# Fitting a nanobody to a NifU domain

A surface that mixes hydrocarbon with charge poses a chemical problem: a binder must cover the greasy parts without leaving the neighbouring polar groups stripped of water and short of partners. This site, on a NIF system FeS cluster assembly NifU C-terminal domain-containing protein, was such a surface. Its helices presented leucine, valine, methionine and tyrosine alongside polar side chains, while an adjoining loop offered the bare backbone of glycines.

Target sequence: MEDLESKVVEAIKYVRPSLQNDGGDIEFVKLEGYKVYVRLQGACAGCMMAEMTLKNGVERMLKYNVDDKLEVVDLTLEER

Starting nanobody sequence: QVQLQESGGGLVQAGGSLRLSCAASRSIDSFNFMNWYRQPPGMQRELVATITRGGSTNYADSVKGRFTISRDRARNTVYLQMNSLKPEDTGVYYCNAFWMSFSSSSYGDYWGQGTQVTVSS

A model of the two together, with the target as the first chain:
């Protein structure tokens, strides 16, 4: 029996190597309902528009590979 | 601009096999992962298989043990080996590639035009 959280964590693993090669990373924090809380780390910490673009990319990836109801909440953007 | 071209579809009897190919116009190592989707007649498109840049694979439950996704980096091609085919596997099969670049703060996805697979009983 696979749950939604396990699928989300697995999918995030798929993008991490390319993010790490670029000097960044992504941290899965929690899943509440269909909201996936993450922290994008390392790259362009002061660039809100760039971070929003990457958050939207993660969301599109999760919708395509896991469940189209998922939404990503980037805690780094929320705390700025 | 990236182009994806599927081939290898056709008509096959139940229990038979087919191998689909998806040729990419650039190195497949430039994508975070590539997918095979299918769209059965009158239904929504569904994910079938995924292969990551690192070689990890994942499958829909309905095809596990029967389908295998693989790649040939030298030919920039991803394959879907479909064994023990069932009429329920009938549909248009699409290749899809996703990429995300942290350094350029950008992402994208690309789709092929699809190849028809028909499994007769």
């Amino acid at each position: 029996m696979e749950d939604l959280e396990s699928k989300v964590v697995e999918a995030i693993k798929y993008v991490r190597p390319s993010l790490q090669n670029d000097g960044g990373d992504i941290e899965f924090v929690k899943l509440e309902g269909y909201k996936v809380y993450v922290r994008l780390q390392g790259a362009c910490a002061g660039c809100m528009m760039a971070e929003m673009t990457l958050k939207n990319g993660v969301e599109r990836m999760l919708k395509y590979n896991v469940d189209d109801k998922l939404e990503v909440v980037d805690l780094t953007l929320e705390e700025r | 601009q990236v182009q994806l071209q599927e081939s290898g579809g056709g008509l096959v009897q139940a229990g038979g096999s087919l191998r689909l190919s998806c040729a990419a116009s650039r190195s497949i190592d430039s994508f975070n992962f590539m997918n095979w989707y299918r769209q059965p007649p009158g239904m929504q498109r569904e994910l079938v298989a995924t292969i990551t840049r690192g070689g990890s694979t994942n499958y829909a439950d309905s095809v596990k043990g029967r389908f295998t996704i693989s790649r040939d980096r030298a030919r920039n091609t991803v394959y879907l080996q479909m064994n023990s085919l069932k009429p329920e596997d009938t549909g248009v099969y699409y290749c899809n590639a996703f990429w995300m670049s942290f350094s350029s703060s950008s992402y994208g996805d690309y789709w092929g035009q699809g190849t028809q697979v028909t499994v007769s009983s």

Every structure and outcome here came from prediction, and none from measurement. Residues are numbered sequentially along each chain, without an antibody numbering scheme.

In the starting model, the binder's third hypervariable loop, CDR3, supplied much of the interface, reaching from the target's Leu19 and Asp22 across Leu54 to Arg60, Met61 and Tyr64. CDR1 and CDR2 met target residues including Tyr14, Val15, Ser18 and Asn65. A script chose the edits, and each mutant was compared with the template, meaning the best design up to that point.

## 1. M100F and D109Y

As a result of M100F and D109Y, predicted affinity toward the target fell. In the binder's CDR3, Met100 had nestled among the target's Leu19, Leu54, Gly57 and Val58, while Asp109 had lain against the target's Tyr64 and formed a salt bridge with its Arg60.

The mutant could not be placed reliably, so its contacts were unknown. A rigid ring may have fitted poorly where flexible methionine had sat, but the edits could not be judged separately. Neither was kept.

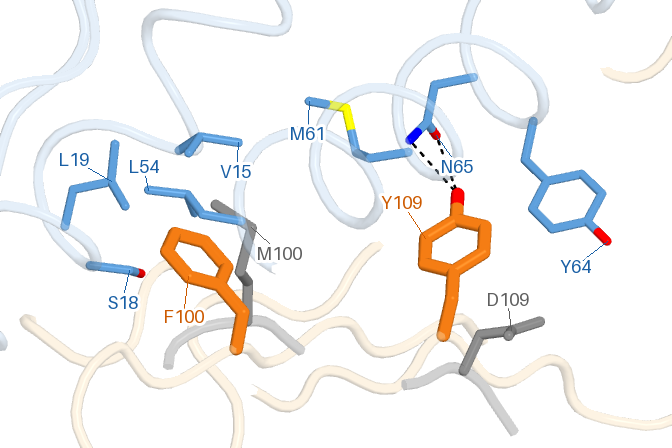
M100F and D109Y are shown with old side chains in gray, new ones in orange and target residues, including Leu19, Leu54, Met61 and Tyr64, in blue. Only one of the repeated predictions is pictured each time, with dashes for its possible hydrogen bonds; some don't hold up in repeat predictions, and the text doesn't count them.

## 2. N35Q and F98K

When introduced into the binder, N35Q and F98K impaired modelled binding. Asn35 in CDR1 had hydrogen-bonded to the target's Asn65, and Phe98 in CDR3 had rested on the target's Met61.

No dependable arrangement emerged for the mutant. Glutamine's extra carbon could have displaced the hydrogen bond, and lysine could have brought an unpaired charge to a nonpolar surface. The template stayed as it was.

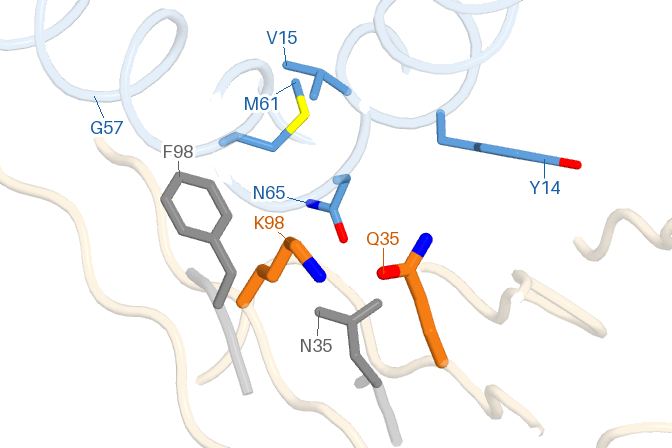
N35Q and F98K are shown with the target's Tyr14, Val15, Gly57, Met61 and Asn65.

## 3. F33A and F98Y

Applied to the template, F33A and F98Y were predicted to disfavor binding. Both binder phenylalanines had touched the target's Met61, and Phe33, in CDR1, had also reached the target's Asn65.

The new complex was too uncertain to interpret. Alanine may have left a gap, or tyrosine's hydroxyl may have been buried without a partner. Both edits were dropped.

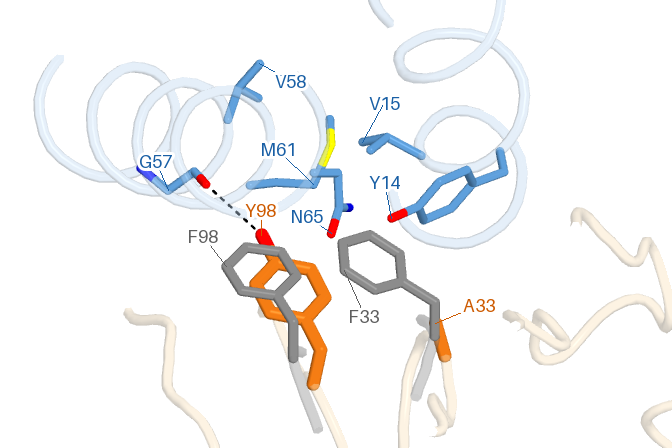
F33A and F98Y appear among target residues including Val15, Val58, Met61 and Asn65.

## 4. S101G and S103R

For the mutant carrying S101G and S103R, computed binding deteriorated. In CDR3, Ser101 had only grazed the target's Asp22 and Leu54, whereas Ser103 had sat against that same aspartate.

Arginine can pair with a carboxylate, but no trustworthy model showed whether it did here. Glycine might have loosened the loop, raising the cost of ordering it against the target. The pair was not kept.

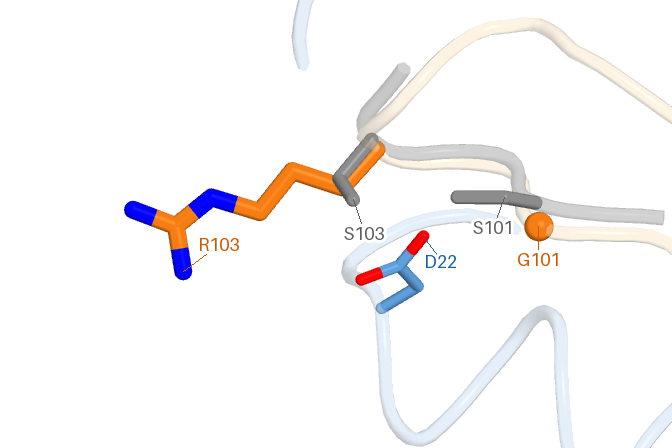
S101G and S103R are shown beside the target's Asp22.

## 5. F98D and D109M

With F98D and D109M, the design lost predicted affinity. These CDR3 edits removed the ring that had covered the target's Met61 and the carboxylate that had paired with its Arg60.

The mutant's position on the target was unresolved. Aspartate is costly to pull out of water against methionine, which made F98D a plausible cause, though it was not isolated. The starting design remained the template.

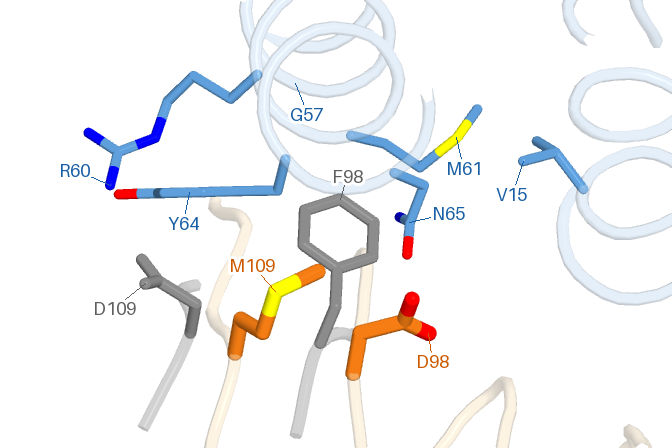
F98D and D109M appear with target residues including Arg60, Met61 and Tyr64.

## 6. T52L and S103R

Introduced together, T52L and S103R had essentially no effect on predicted binding. In CDR2, Leu52 leaned on the target's Tyr14, as threonine had. In CDR3, Arg103 kept serine's contact with the target's Asp22 and added a salt bridge to it.

An exposed ion pair may gain little over separately hydrated charges, or the two edits may have offset each other. Neither was carried forward.

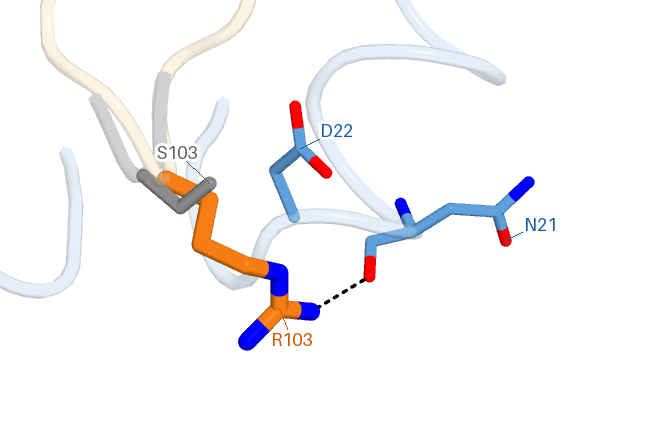
S103R is shown with the target's Asn21 and Asp22.

## 7. S105D

Applied to the template, S105D disfavored binding in the prediction. Ser105 of CDR3 had lain against the target's Ala50, and the mutant had no reliable placement.

This single edit could be held responsible for the result. Alanine's methyl group offers a carboxylate nothing in return for lost water, so the larger, charged side chain probably suited this spot poorly. Serine was retained.

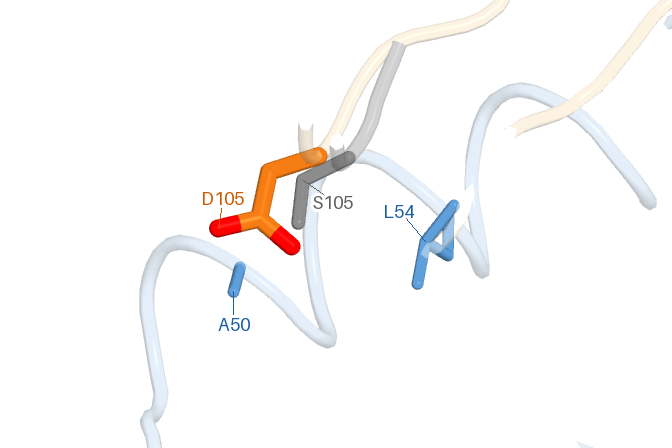
S105D is shown near the target's Ala50 and Leu54.

## 8. N32G and D109L

For the N32G and D109L mutant, binding was expected to deteriorate. Asn32 in CDR1 had touched the target's Val15 and hydrogen-bonded to its Ser18. Glycine had no side chain for either role, and leucine at binder position 109 could not form a salt bridge with the target's Arg60.

Without a credible structure for the mutant, the loss could not be traced to either change. The template was unchanged.

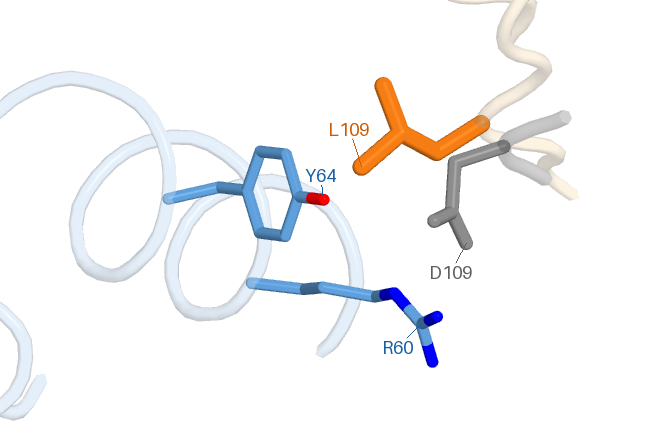
D109L appears beside the target's Arg60 and Tyr64.

## 9. F33L and M100L

As a result of F33L and M100L, the binder gained predicted affinity. Leu33 in CDR1 touched the target's Val15, where phenylalanine had met its Met61 and Asn65. Leu100 in CDR3 kept contact with the target's Leu19 and Leu54 but no longer reached its Gly57 and Val58. Nearby, the binder's Ser103 gained a hydrogen bond to the target's Asp22.

Leucine preserves hydrophobic character while being smaller than phenylalanine and less flexible than methionine, so the loops may have settled more comfortably. The credit belonged to the pair, and this mutant became the template.

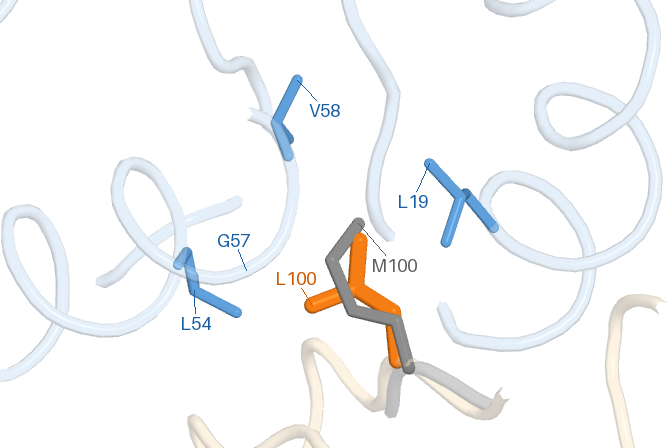
M100L is shown among the target's Leu19, Leu54, Gly57 and Val58.

## 10. S103Q

When introduced into the new template, S103Q left modelled binding about the same. The binder's Ser103 had hydrogen-bonded to the target's Asp22 through both backbone and side chain, whereas glutamine simply rested against it.

Those bonds may have been worth little in competition with water, or the longer side chain's contact may have compensated. The edit was not kept.

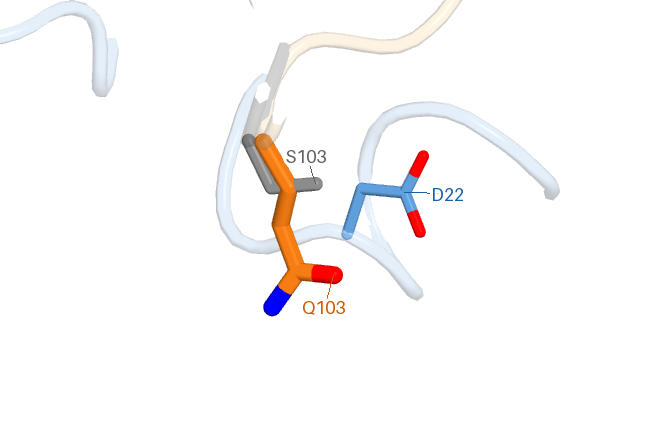
S103Q is shown next to the target's Asp22.

## 11. D109Y

Applied alone to the template, D109Y was predicted to be neutral for binding. The salt bridge to the target's Arg60 disappeared, but the binder's Tyr109 spread over the target's Arg60, Met61 and Tyr64 and hydrogen-bonded to its Asn65. Among other shifts, CDR1 gained contact with the target's Tyr14, while the binder's Ser101 lost a hydrogen bond to the target's Asp22.

The salt bridge therefore seemed replaceable, at least by a ring making contacts of its own. This cast suspicion on M100F in the first mutant, although the template had since changed. Aspartate stayed.

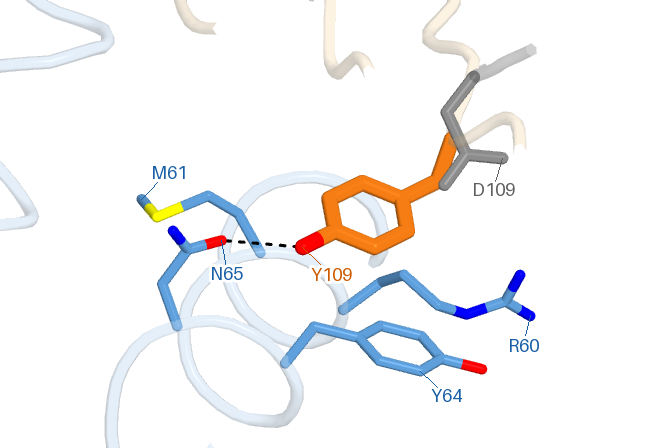
D109Y appears with the target's Arg60, Met61, Tyr64 and Asn65.

## 12. S101N and Y107S

For the S101N and Y107S mutant, predicted binding deteriorated sharply. In CDR3, Ser101 had hydrogen-bonded to the target's Asp22, and Tyr107 had stretched along the target helix over Thr53, Asn56, Gly57 and Arg60.

No convincing complex was obtained. A helical glycine leaves a flat patch that an aromatic ring can cover and serine cannot, so losing the tyrosine was a likely cause. Asparagine may also have disturbed the loop. Both edits were discarded.

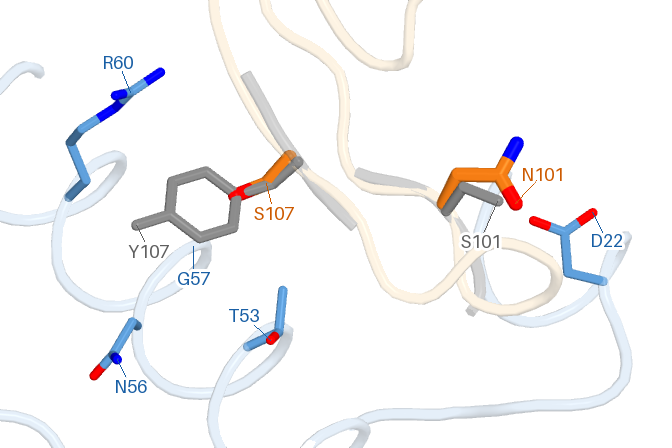
S101N and Y107S are shown with the target's Asp22, Thr53, Asn56, Gly57 and Arg60.

## 13. S103R

As a result of S103R alone, computed affinity rose. The binder's Arg103 kept the backbone hydrogen bond to the target's Asp22 and lay against that residue, giving up serine's side-chain bond. Elsewhere, the binder's Asn32 bonded to the backbone of the target's Tyr14, the binder's Leu33 met that tyrosine, and the backbone of the binder's Leu100 bonded to the target's Ser18. In exchange, the binder's Ser101 and Phe102 lost hydrogen bonds to the target's Asp22, and the phenylalanine left the target's Leu40.

This model showed no salt bridge from the arginine, so the gain may have reflected general charge attraction or a reseating of the loops. The earlier S103R mutants had carried companion edits on a different template, either of which could have hidden a benefit. This mutant became the template.

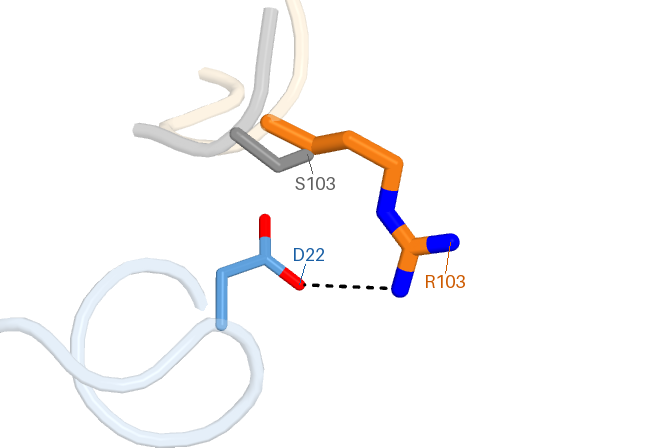
S103R appears beside the target's Asp22.

## 14. T52V

When introduced into this binder, T52V impaired predicted binding. Val52 in CDR2 still touched the target's Tyr14, but CDR1 lost its new contacts with that tyrosine, and the binder's Leu100 lost its backbone bond to the target's Ser18. The binder's Arg53 now touched that serine, and its Ser101 and Phe102 regained their bonds to the target's Asp22.

Valine resembles threonine with a methyl in place of the hydroxyl. The direct contact did not explain the loss, though the hydroxyl may have helped position the loops. Threonine was retained.

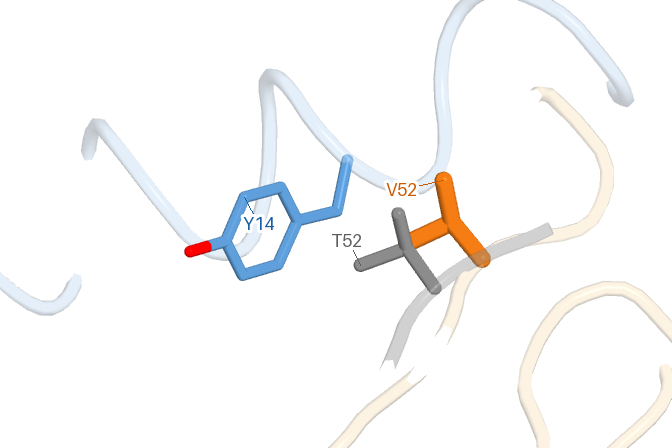
T52V is shown against the target's Tyr14.

## 15. S105A

Applied to the template, S105A made little difference to modelled binding. Ala105 in CDR3 sat against the target's Ala50 just as serine had.

The hydroxyl thus appeared dispensable, suggesting that S105D had suffered from added charge or bulk. The edit was not carried forward.

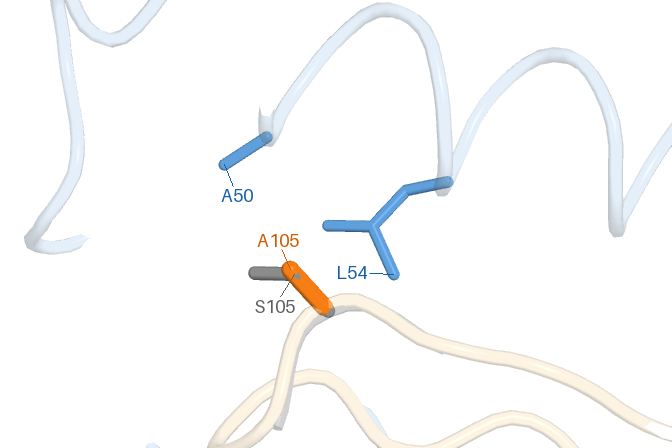
S105A is shown with the target's Ala50 and Leu54.

## 16. N32V

For the N32V mutant, predicted binding improved. Asn32 in CDR1 had hydrogen-bonded to the target's Ser18 and the backbone of its Tyr14. Valine instead fitted against the target's Tyr14 and Val15, while the binder's Arg53 took over hydrogen bonding to that serine. The binder's Phe98 also reached the target's Arg60. Meanwhile, the binder's Leu33, Tyr37 and Leu47 lost contacts with the target's Tyr14, Tyr64 and Asn65, respectively.

The exchange probably paid because it covered hydrophobic surface while leaving the target's serine a partner. The edit was kept.

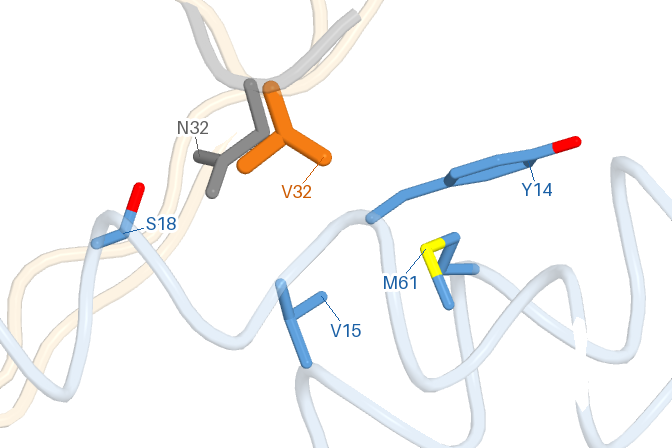
N32V appears with the target's Tyr14, Val15, Ser18 and Met61.

## What the target favored

The best design combined N32V, F33L, M100L and S103R. It was predicted to bind far better than the starting nanobody, and its interface was modelled with confidence.

Final nanobody sequence: QVQLQESGGGLVQAGGSLRLSCAASRSIDSFVLMNWYRQPPGMQRELVATITRGGSTNYADSVKGRFTISRDRARNTVYLQMNSLKPEDTGVYYCNAFWLSFRSSSYGDYWGQGTQVTVSS

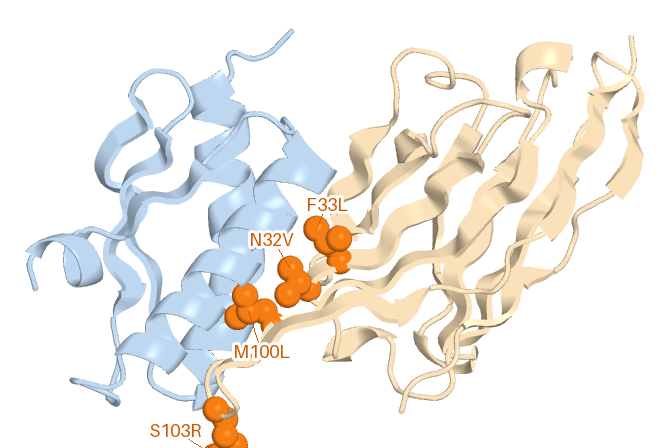
The whole final complex is shown with the target in pale blue, the binder in pale orange and the side chains that differ from the start as orange spheres.

The predictions favored a hydrophobic core of aliphatic side chains flanked by rings. The binder's Val32 covered the target's Tyr14 and Val15, and the binder's Leu100 met the target's Leu19, Leu54 and Gly57. The binder's Leu33 ended up on the target's Met61 and Asn65, sharing the methionine with the binder's Phe98. In CDR3, Tyr107 lay over the target's Gly57, and Phe102, which was never edited, covered the target's Gly23, Gly24 and Gly42.

Around that core, the predictions favored matched polar partners. The binder's Arg103 finished in a salt bridge with the target's Asp22, and the binder's Asp109 paired with the target's Arg60, although tyrosine served about as well. Hydrogen bonds linked the binder's Arg53 to the target's Ser18, and the binder's Asn35 and Thr50 to the target's Asn65. Binder position 105 suited a small, uncharged residue.

In the binder, the predictions disfavored aspartate at 105 and valine at 52. On the weaker evidence of paired edits, they also argued against replacing Phe98 or Tyr107, placing a ring at 100, shrinking 33 to alanine, or introducing glycine at 32 or 101.